Side-chain preferences of a minibinder against a bacterial nucleotidyltransferase domain

An arginine sits among the hydrophobic residues and glycines of a loop in the target, a bacterial polymerase beta nucleotidyltransferase domain-containing protein. This loop, an adjoining aromatic helix and a nearby lysine form the site for a 71-residue minibinder. All structures here are predicted, and each verdict on binding comes from scoring the modelled interface, not from measurement.

The target sequence is: MKLTHQLPPKLKAIREKIIPILKPYTKWIALFGSMARGESTHDSDIDILVALKPIGERPVLGFTWFTFPDKLEKVLGCKVDLITDKGMSPYMRLHIEKDLVMLYEEK

The starting binder sequence is: MILRFEEDGFFIEFEVDEDGNIMSIQGKPEYMPIIYKVADEFEQAFVKLKPKTDEELEEVFKEVARRVLNQ

Here is the predicted structure of the unmutated complex.
């Protein structure tokens, strides 16, 4: 079974909304947390983990990074927690690794 | 790493990862336009100068912050 071939419709809809905003800056995008586990409720946050492209290989991010949670909330309709792969603590990464759902990966 | 610039009551602090990406920003809310500009210009300077050490990164940050503050 291919990793991203069979996304549930809810997660596919989420992917379609976040890709235009995040894709220019990222090597990959994944969901974690309750949404990725299929345990979300009406009020659940959407937890997004990204790997950023190297500086110089993406548009200037600067302050724009800090505007993304609000932009994503507007298109998704709920709070968004946005974290980078390198900014996530190793302890947290260990606990969520098995639940990651890849939404986008370049190449 | 924490990058800090302070001058005459103005301060700005960036937490950056090992690749120079800004992960958090601290500063007074009334200085937000300056802080935005420092963040954008810091990344642009990083692209141009490609600092390799923490000391070089600090120097780039402080130069950008000082320049933007005095514009």
């Amino acid at each position: 079974m291919k990793l991203t071939h069979q996304l549930p419709p809810k997660l596919k809809a989420i992917r379609e909304k976040i890709i235009p905003i995040l894709k220019p800056y990222t090597k990959w995008i994944a969901l974690f947390g309750s949404m990725a586990r299929g345990e979300s409720t009406h009020d659940s946050d959407i937890d997004i983990l990204v790997a950023l492209k190297p500086i110089g290989e993406r548009p200037v991010l600067g302050f724009t990074w800090f505007t993304f949670p609000d932009k994503l909330e507007k298109v998704l309709g709920c709070k968004v927690d946005l974290i980078t792969d390198k900014g996530m603590s190793p302890y947290m990464r260990l606990h969520i690794e098995k639940d990651l759902v890849m939404l986008y990966e370049e190449k | 790493m924490i990058l800090r610039f302070e001058e005459d009551g103005f301060f700005i602090e960036f937490e950056v990862d090992e690749d120079g990406n800004i992960m958090s920003i601290q500063g007074k809310p009334e200085y937000m336009p300056i802080i935005y500009k420092v963040a954008d210009e810091f990344e642009q300077a990083f692209v141009k100068l490609k600092p390799k050490t923490d000391e070089e990164l600090e120097e780039v940050f402080k130069e950008v912050a000082r320049r933007v503050l005095n514009q």

In the starting model, the binder's first helix lies along the loop, where binder E43 forms a salt bridge with target R58 and hydrogen bonds with the backbone of L61 and G62. Binder Y36 and A39 meet target F63, binder I22 and I25 rest against target F66, and binder E18 and D19 pair with target K86. Each design below is made from the best design so far and compared with it, and its mutations are kept only if it improves on that design.

The mutation D19S gives a far poorer predicted binder. In its binder loop, the aspartate lies against target K86 and pairs with its charge. Serine is shorter and neutral, and the complex can no longer be modelled with confidence, which suggests that the salt bridge helps to position the binder.

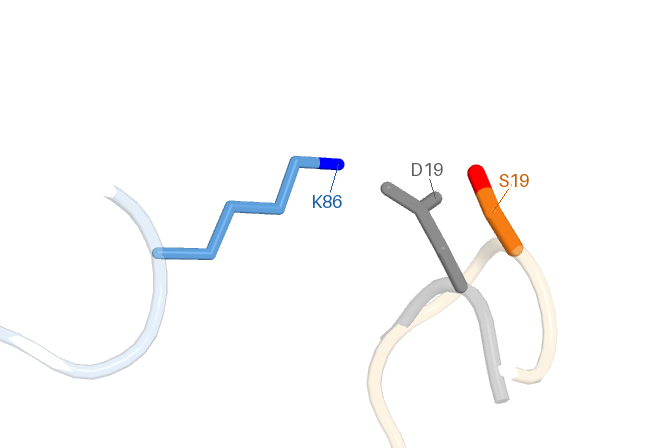
D19S beside target K86, with the old side chain in gray, the new one in orange and the target residue in blue. These views use one predicted model apiece and draw its polar contacts as dashes; the text follows the consensus of the predictions, so the two can differ.

Combining D19I with A39L is also far inferior by the score, and no reliable binding arrangement emerges. Isoleucine removes the charge facing target K86, while leucine adds bulk where the binder helix approaches target G62 and F63. Either change could be responsible.

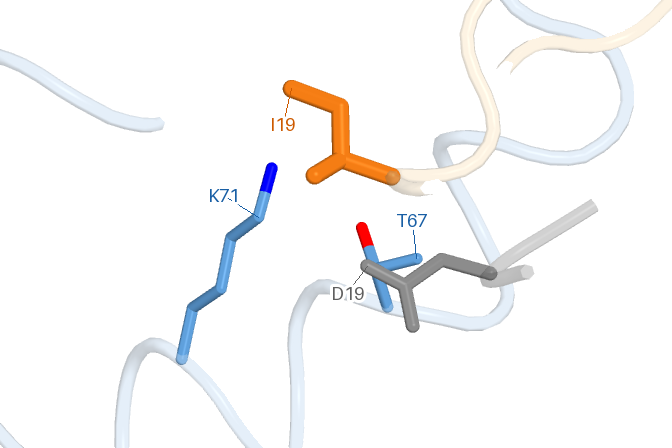
D19I with target T67 and K71, the old binder superimposed on the new pose.

S24K, in the binder's third strand, yields a better predicted binder and is carried forward. Lysine, like serine, only grazes target F66, so its own contacts do not explain the gain. Elsewhere, binder E43 comes to rest against target I55, possibly reflecting a small shift in seating.

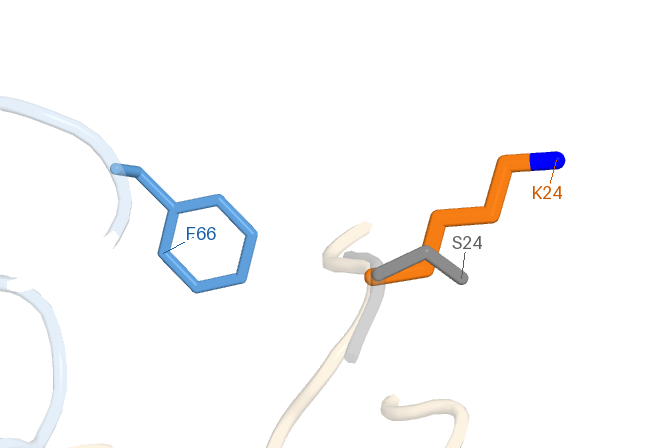
S24K beside target F66.

The design carrying I22Y and E43M is a much poorer predicted binder. Methionine cannot reproduce the glutamate's bonds to target R58 and the loop backbone, and tyrosine enlarges a side chain already touching target F66. The placement becomes uncertain, and the two effects cannot be separated.

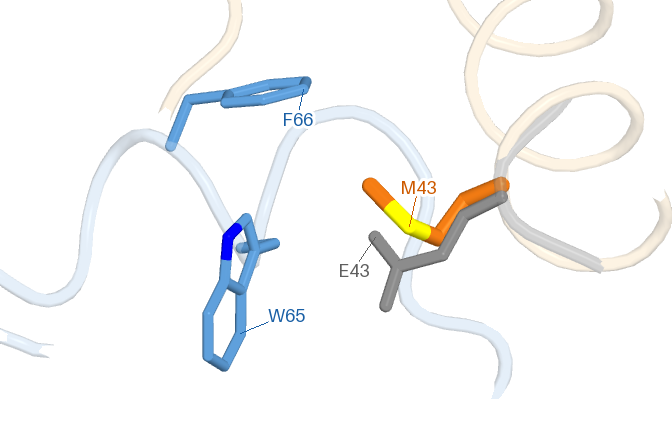
E43M with target W65 and F66, the old binder superimposed on the new pose.

Together, D19Y and K24F are greatly inferior by the score, leaving no dependable model of the complex. Binder K24 has little contact to lose, so removal of the aspartate facing target K86 is the likelier cause, in keeping with D19S.

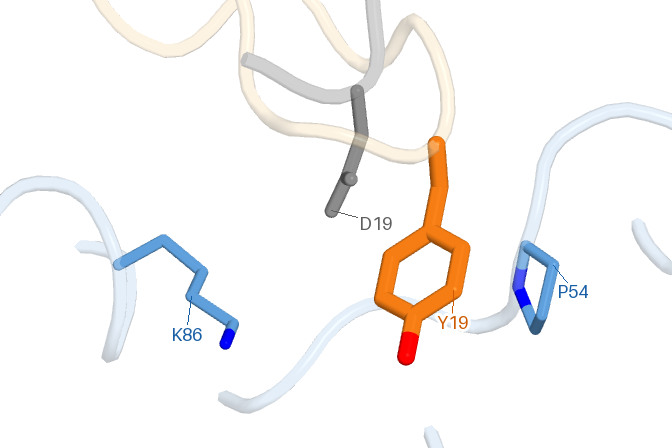
D19Y with target P54 and K86.

I25V alone makes a far poorer predicted binder. The isoleucine reaches from the third strand to target F63 and F66, whereas the valine design has no well-defined placement. Valine is shorter by just one carbon, which suggests that packing against these rings needs the full reach of isoleucine.

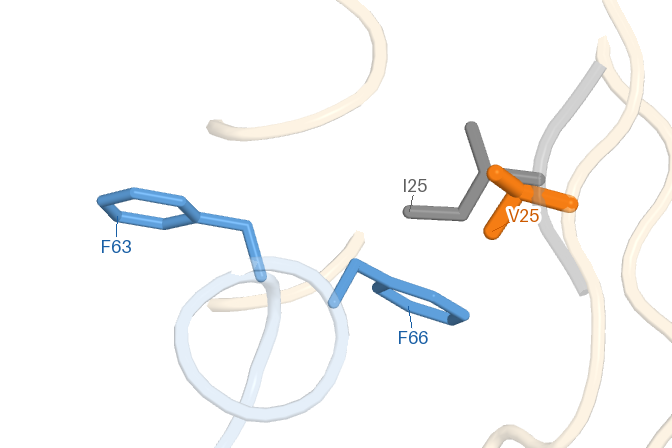
I25V with target F63 and F66.

With K24P and K62I, the design is far inferior by the score and cannot be placed reliably. Binder K24 only brushes target F66, and binder K62, in the second helix, has no consistent target contact. Proline may distort the strand that presents binder I25, although its effect is not isolated.

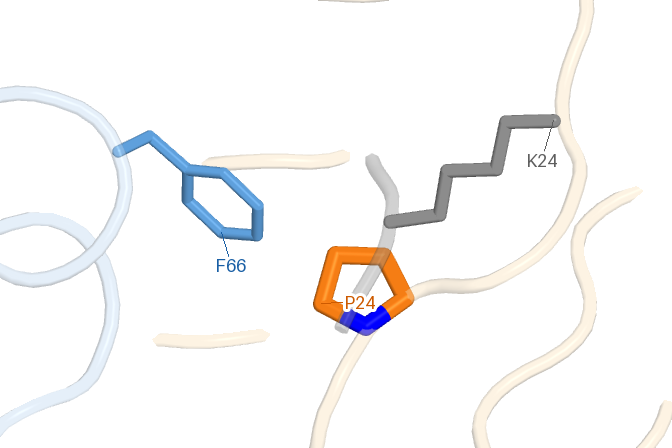
K24P beside target F66.

Pairing M23F with F46A produces a poorer predicted binder. On the strand, F23 keeps the contact with target T84 and adds G87, but on the helix, A46 scarcely reaches target I55. The binder loop gains contacts with target K53, P54 and K86, while binder N21 leaves target I55 and binder A39 leaves target F63. The lost packing may outweigh the additions.

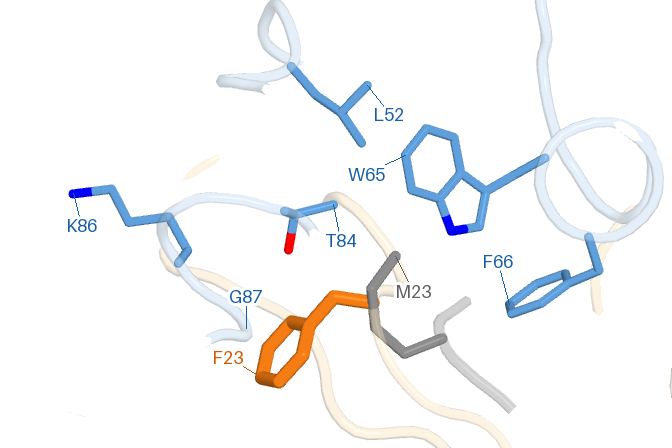
M23F among target L52, W65, F66, T84, K86 and G87.

N21D with Y36A gives a far better predicted binder, and both mutations are carried forward. In the binder loop, D21 turns a hydrogen bond with target R58 into a salt bridge, keeping contact with I55 but not L52. On the helix, A36 still touches target F63, with much less bulk than tyrosine. Binder E18 loses its salt bridge to target K86. Either the new charge pair or relief of crowding could account for the gain.

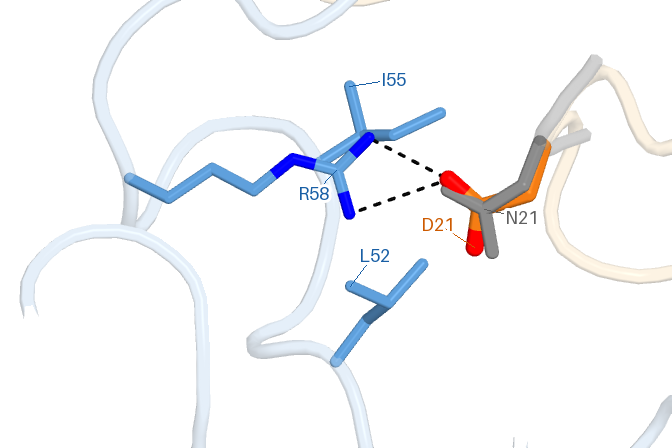
N21D with target L52, I55 and R58.

The helix mutations M32F and D40I leave the design far inferior by the score. In the best design so far, M32 lies against target F63 and D40 hydrogen bonds to its backbone. F32 makes no lasting contact, and I40, whose side chain cannot hydrogen bond, only skims target V60 and G62. Either loss at F63 may matter.

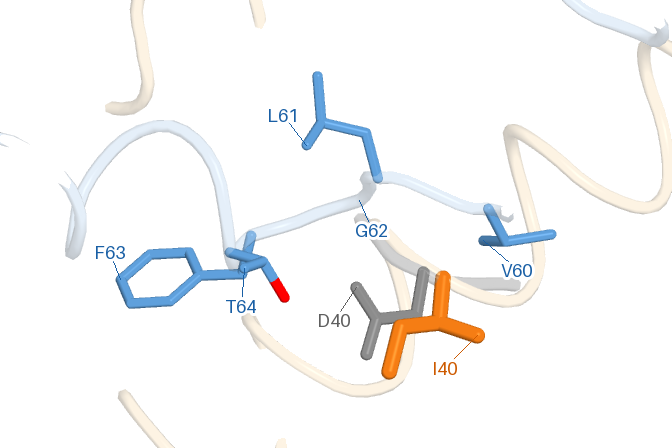
D40I alongside target V60, L61, G62, F63 and T64.

A design with I22E and E43P is a much poorer predicted binder, with no trustworthy placement. Glutamate puts a charge where isoleucine covers target F66. Proline removes the bonds to target R58 and the loop backbone, and may also bend the binder helix.

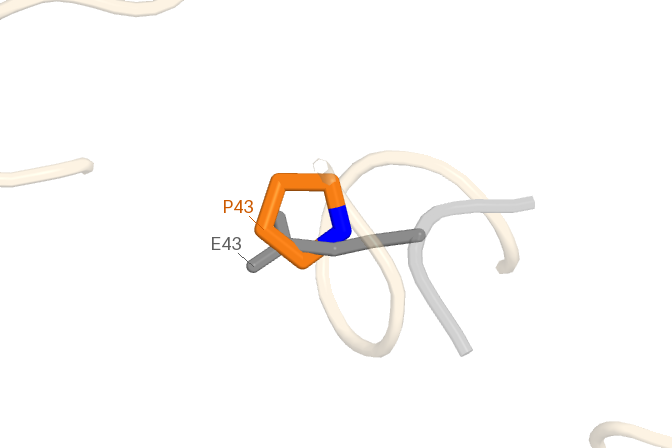
E43P, with the old binder superimposed on the new pose and no target residue near enough to draw.

A36T is about equal by the score, so alanine stays. Threonine maintains the contact with target F63, although binder A39 parts from target G62. The position appears to have room for a modestly larger side chain.

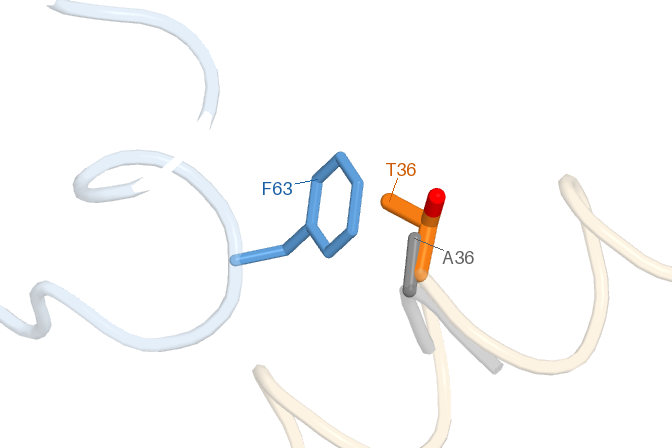
A36T beside target F63.

D21M results in a poorer predicted binder. Methionine finds hydrophobic contacts with target L52, L61 and W65, but gives up I55 and the salt bridge with R58. A polar partner for the arginine seems more useful here than the new packing.

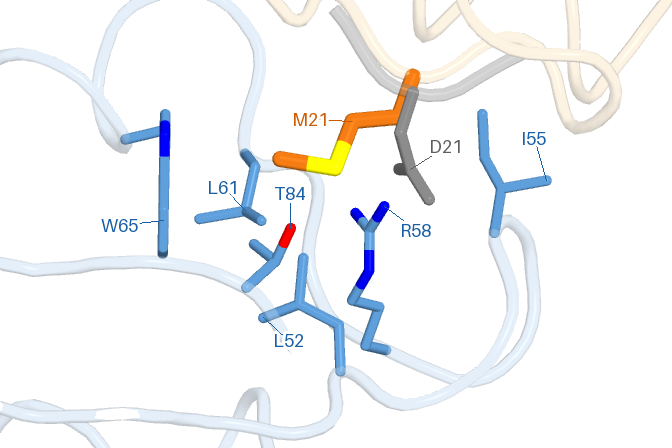
D21M among target L52, I55, R58, L61, W65 and T84.

F46V gives a comparable predicted binder and is not retained. Valine meets target I55 as phenylalanine does, suggesting that this helix position does not need an aromatic ring.

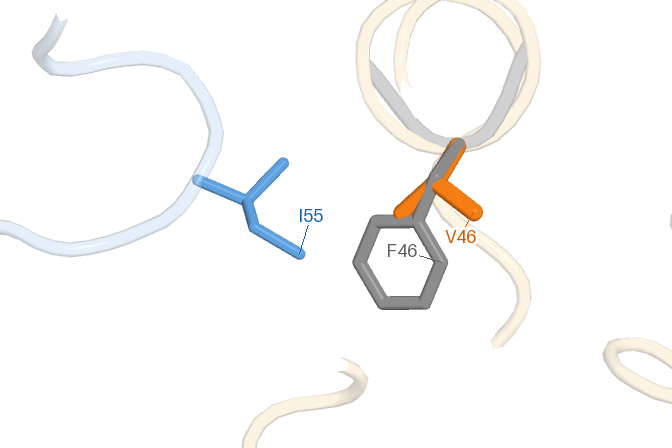
F46V beside target I55.

The combination of D21N and F46Q is superior by the score and becomes the best design so far. The restored N21 hydrogen bonds to target R58 and touches L52 in place of I55, while Q46 preserves its position's contact with target I55. Binder E18 regains its salt bridge to target K86, and binder D19 settles against the same lysine. Neither mutation can be credited alone, but a charge at position 21 appears dispensable.

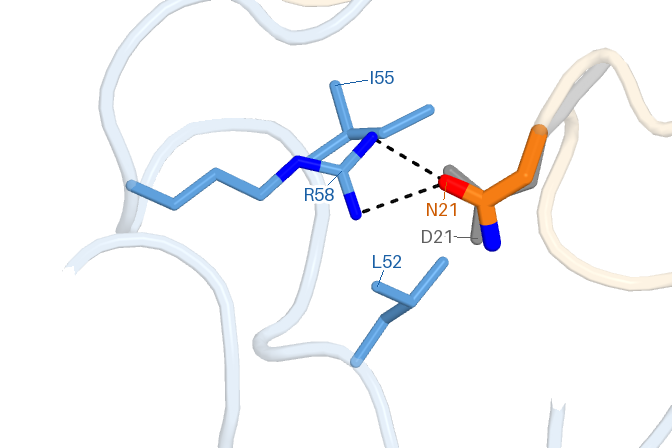
D21N with target L52, I55 and R58.

D40Y makes a poorer predicted binder. Tyrosine trades the hydrogen bond to the backbone of target F63 for packing against V60, and binder Q44 loses its own contact with that valine. As in the design containing D40I, a short hydrogen-bond acceptor seems better suited to the start of the target helix.

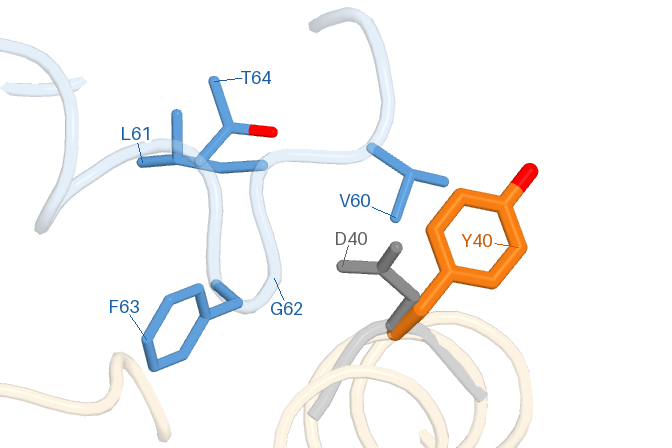
D40Y alongside target V60, L61, G62, F63 and T64.

By the score, A36F is inferior. The new ring touches target F63, but binder M32 no longer does. A large residue at position 36 may crowd out the methionine, which fits the tolerance of threonine and suggests that Y36A contributes to the earlier gain.

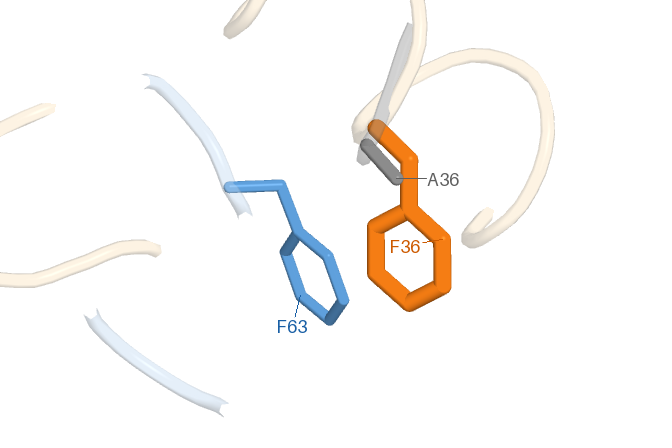
A36F beside target F63.

E18R with K24R is roughly level by the score, and neither is kept. R18 loses the salt bridge to target K86 without finding another steady contact, and R24 only grazes target F66. The charge pair at binder position 18 therefore seems less important than the one at 19.

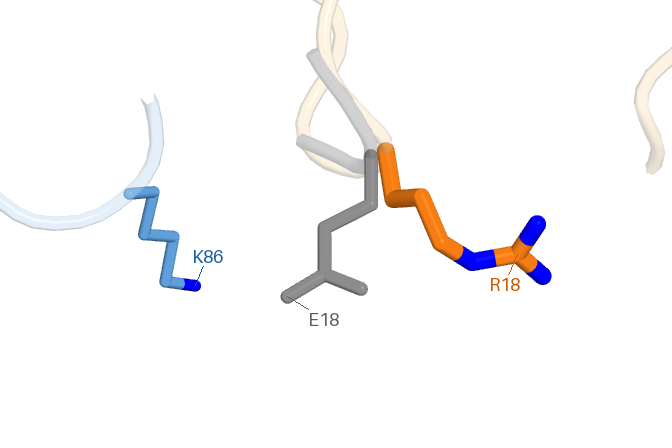
E18R beside target K86.

The best design overall carries S24K, Y36A and F46Q. It is a far better predicted binder than the start, and its interface is modelled with confidence.

Its sequence is: MILRFEEDGFFIEFEVDEDGNIMKIQGKPEYMPIIAKVADEFEQAQVKLKPKTDEELEEVFKEVARRVLNQ

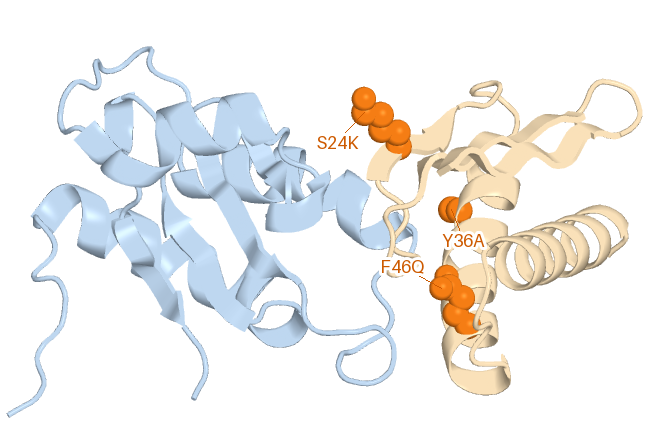
The whole final complex, with the target in pale blue, the binder in pale orange and the side chains that differ from the start as orange spheres.

Against this target, the predictions favor well-placed polar side chains around a closely fitted hydrophobic patch. On the binder, they favor aspartate at 19 for target K86, asparagine or aspartate at 21 for target R58, and aspartate at 40 for the backbone of target F63. Binder E43 links R58 and the target loop backbone and appears worth keeping, although it is only ever changed together with binder I22.

For the rings of target F63 and F66, the predictions favor isoleucine at binder position 25 and a small residue at 36, with support from paired mutations for keeping I22, M32 and A39. Binder position 46 can meet target I55 with glutamine, valine or phenylalanine, while lysine is preferred to serine at 24 and arginine appears tolerated there. The changes to avoid are those that remove the acid at 19, shorten I25, put an aromatic ring at 36 or exchange a polar contact for hydrophobic bulk, and probably those that put proline in the contacting strand or helix.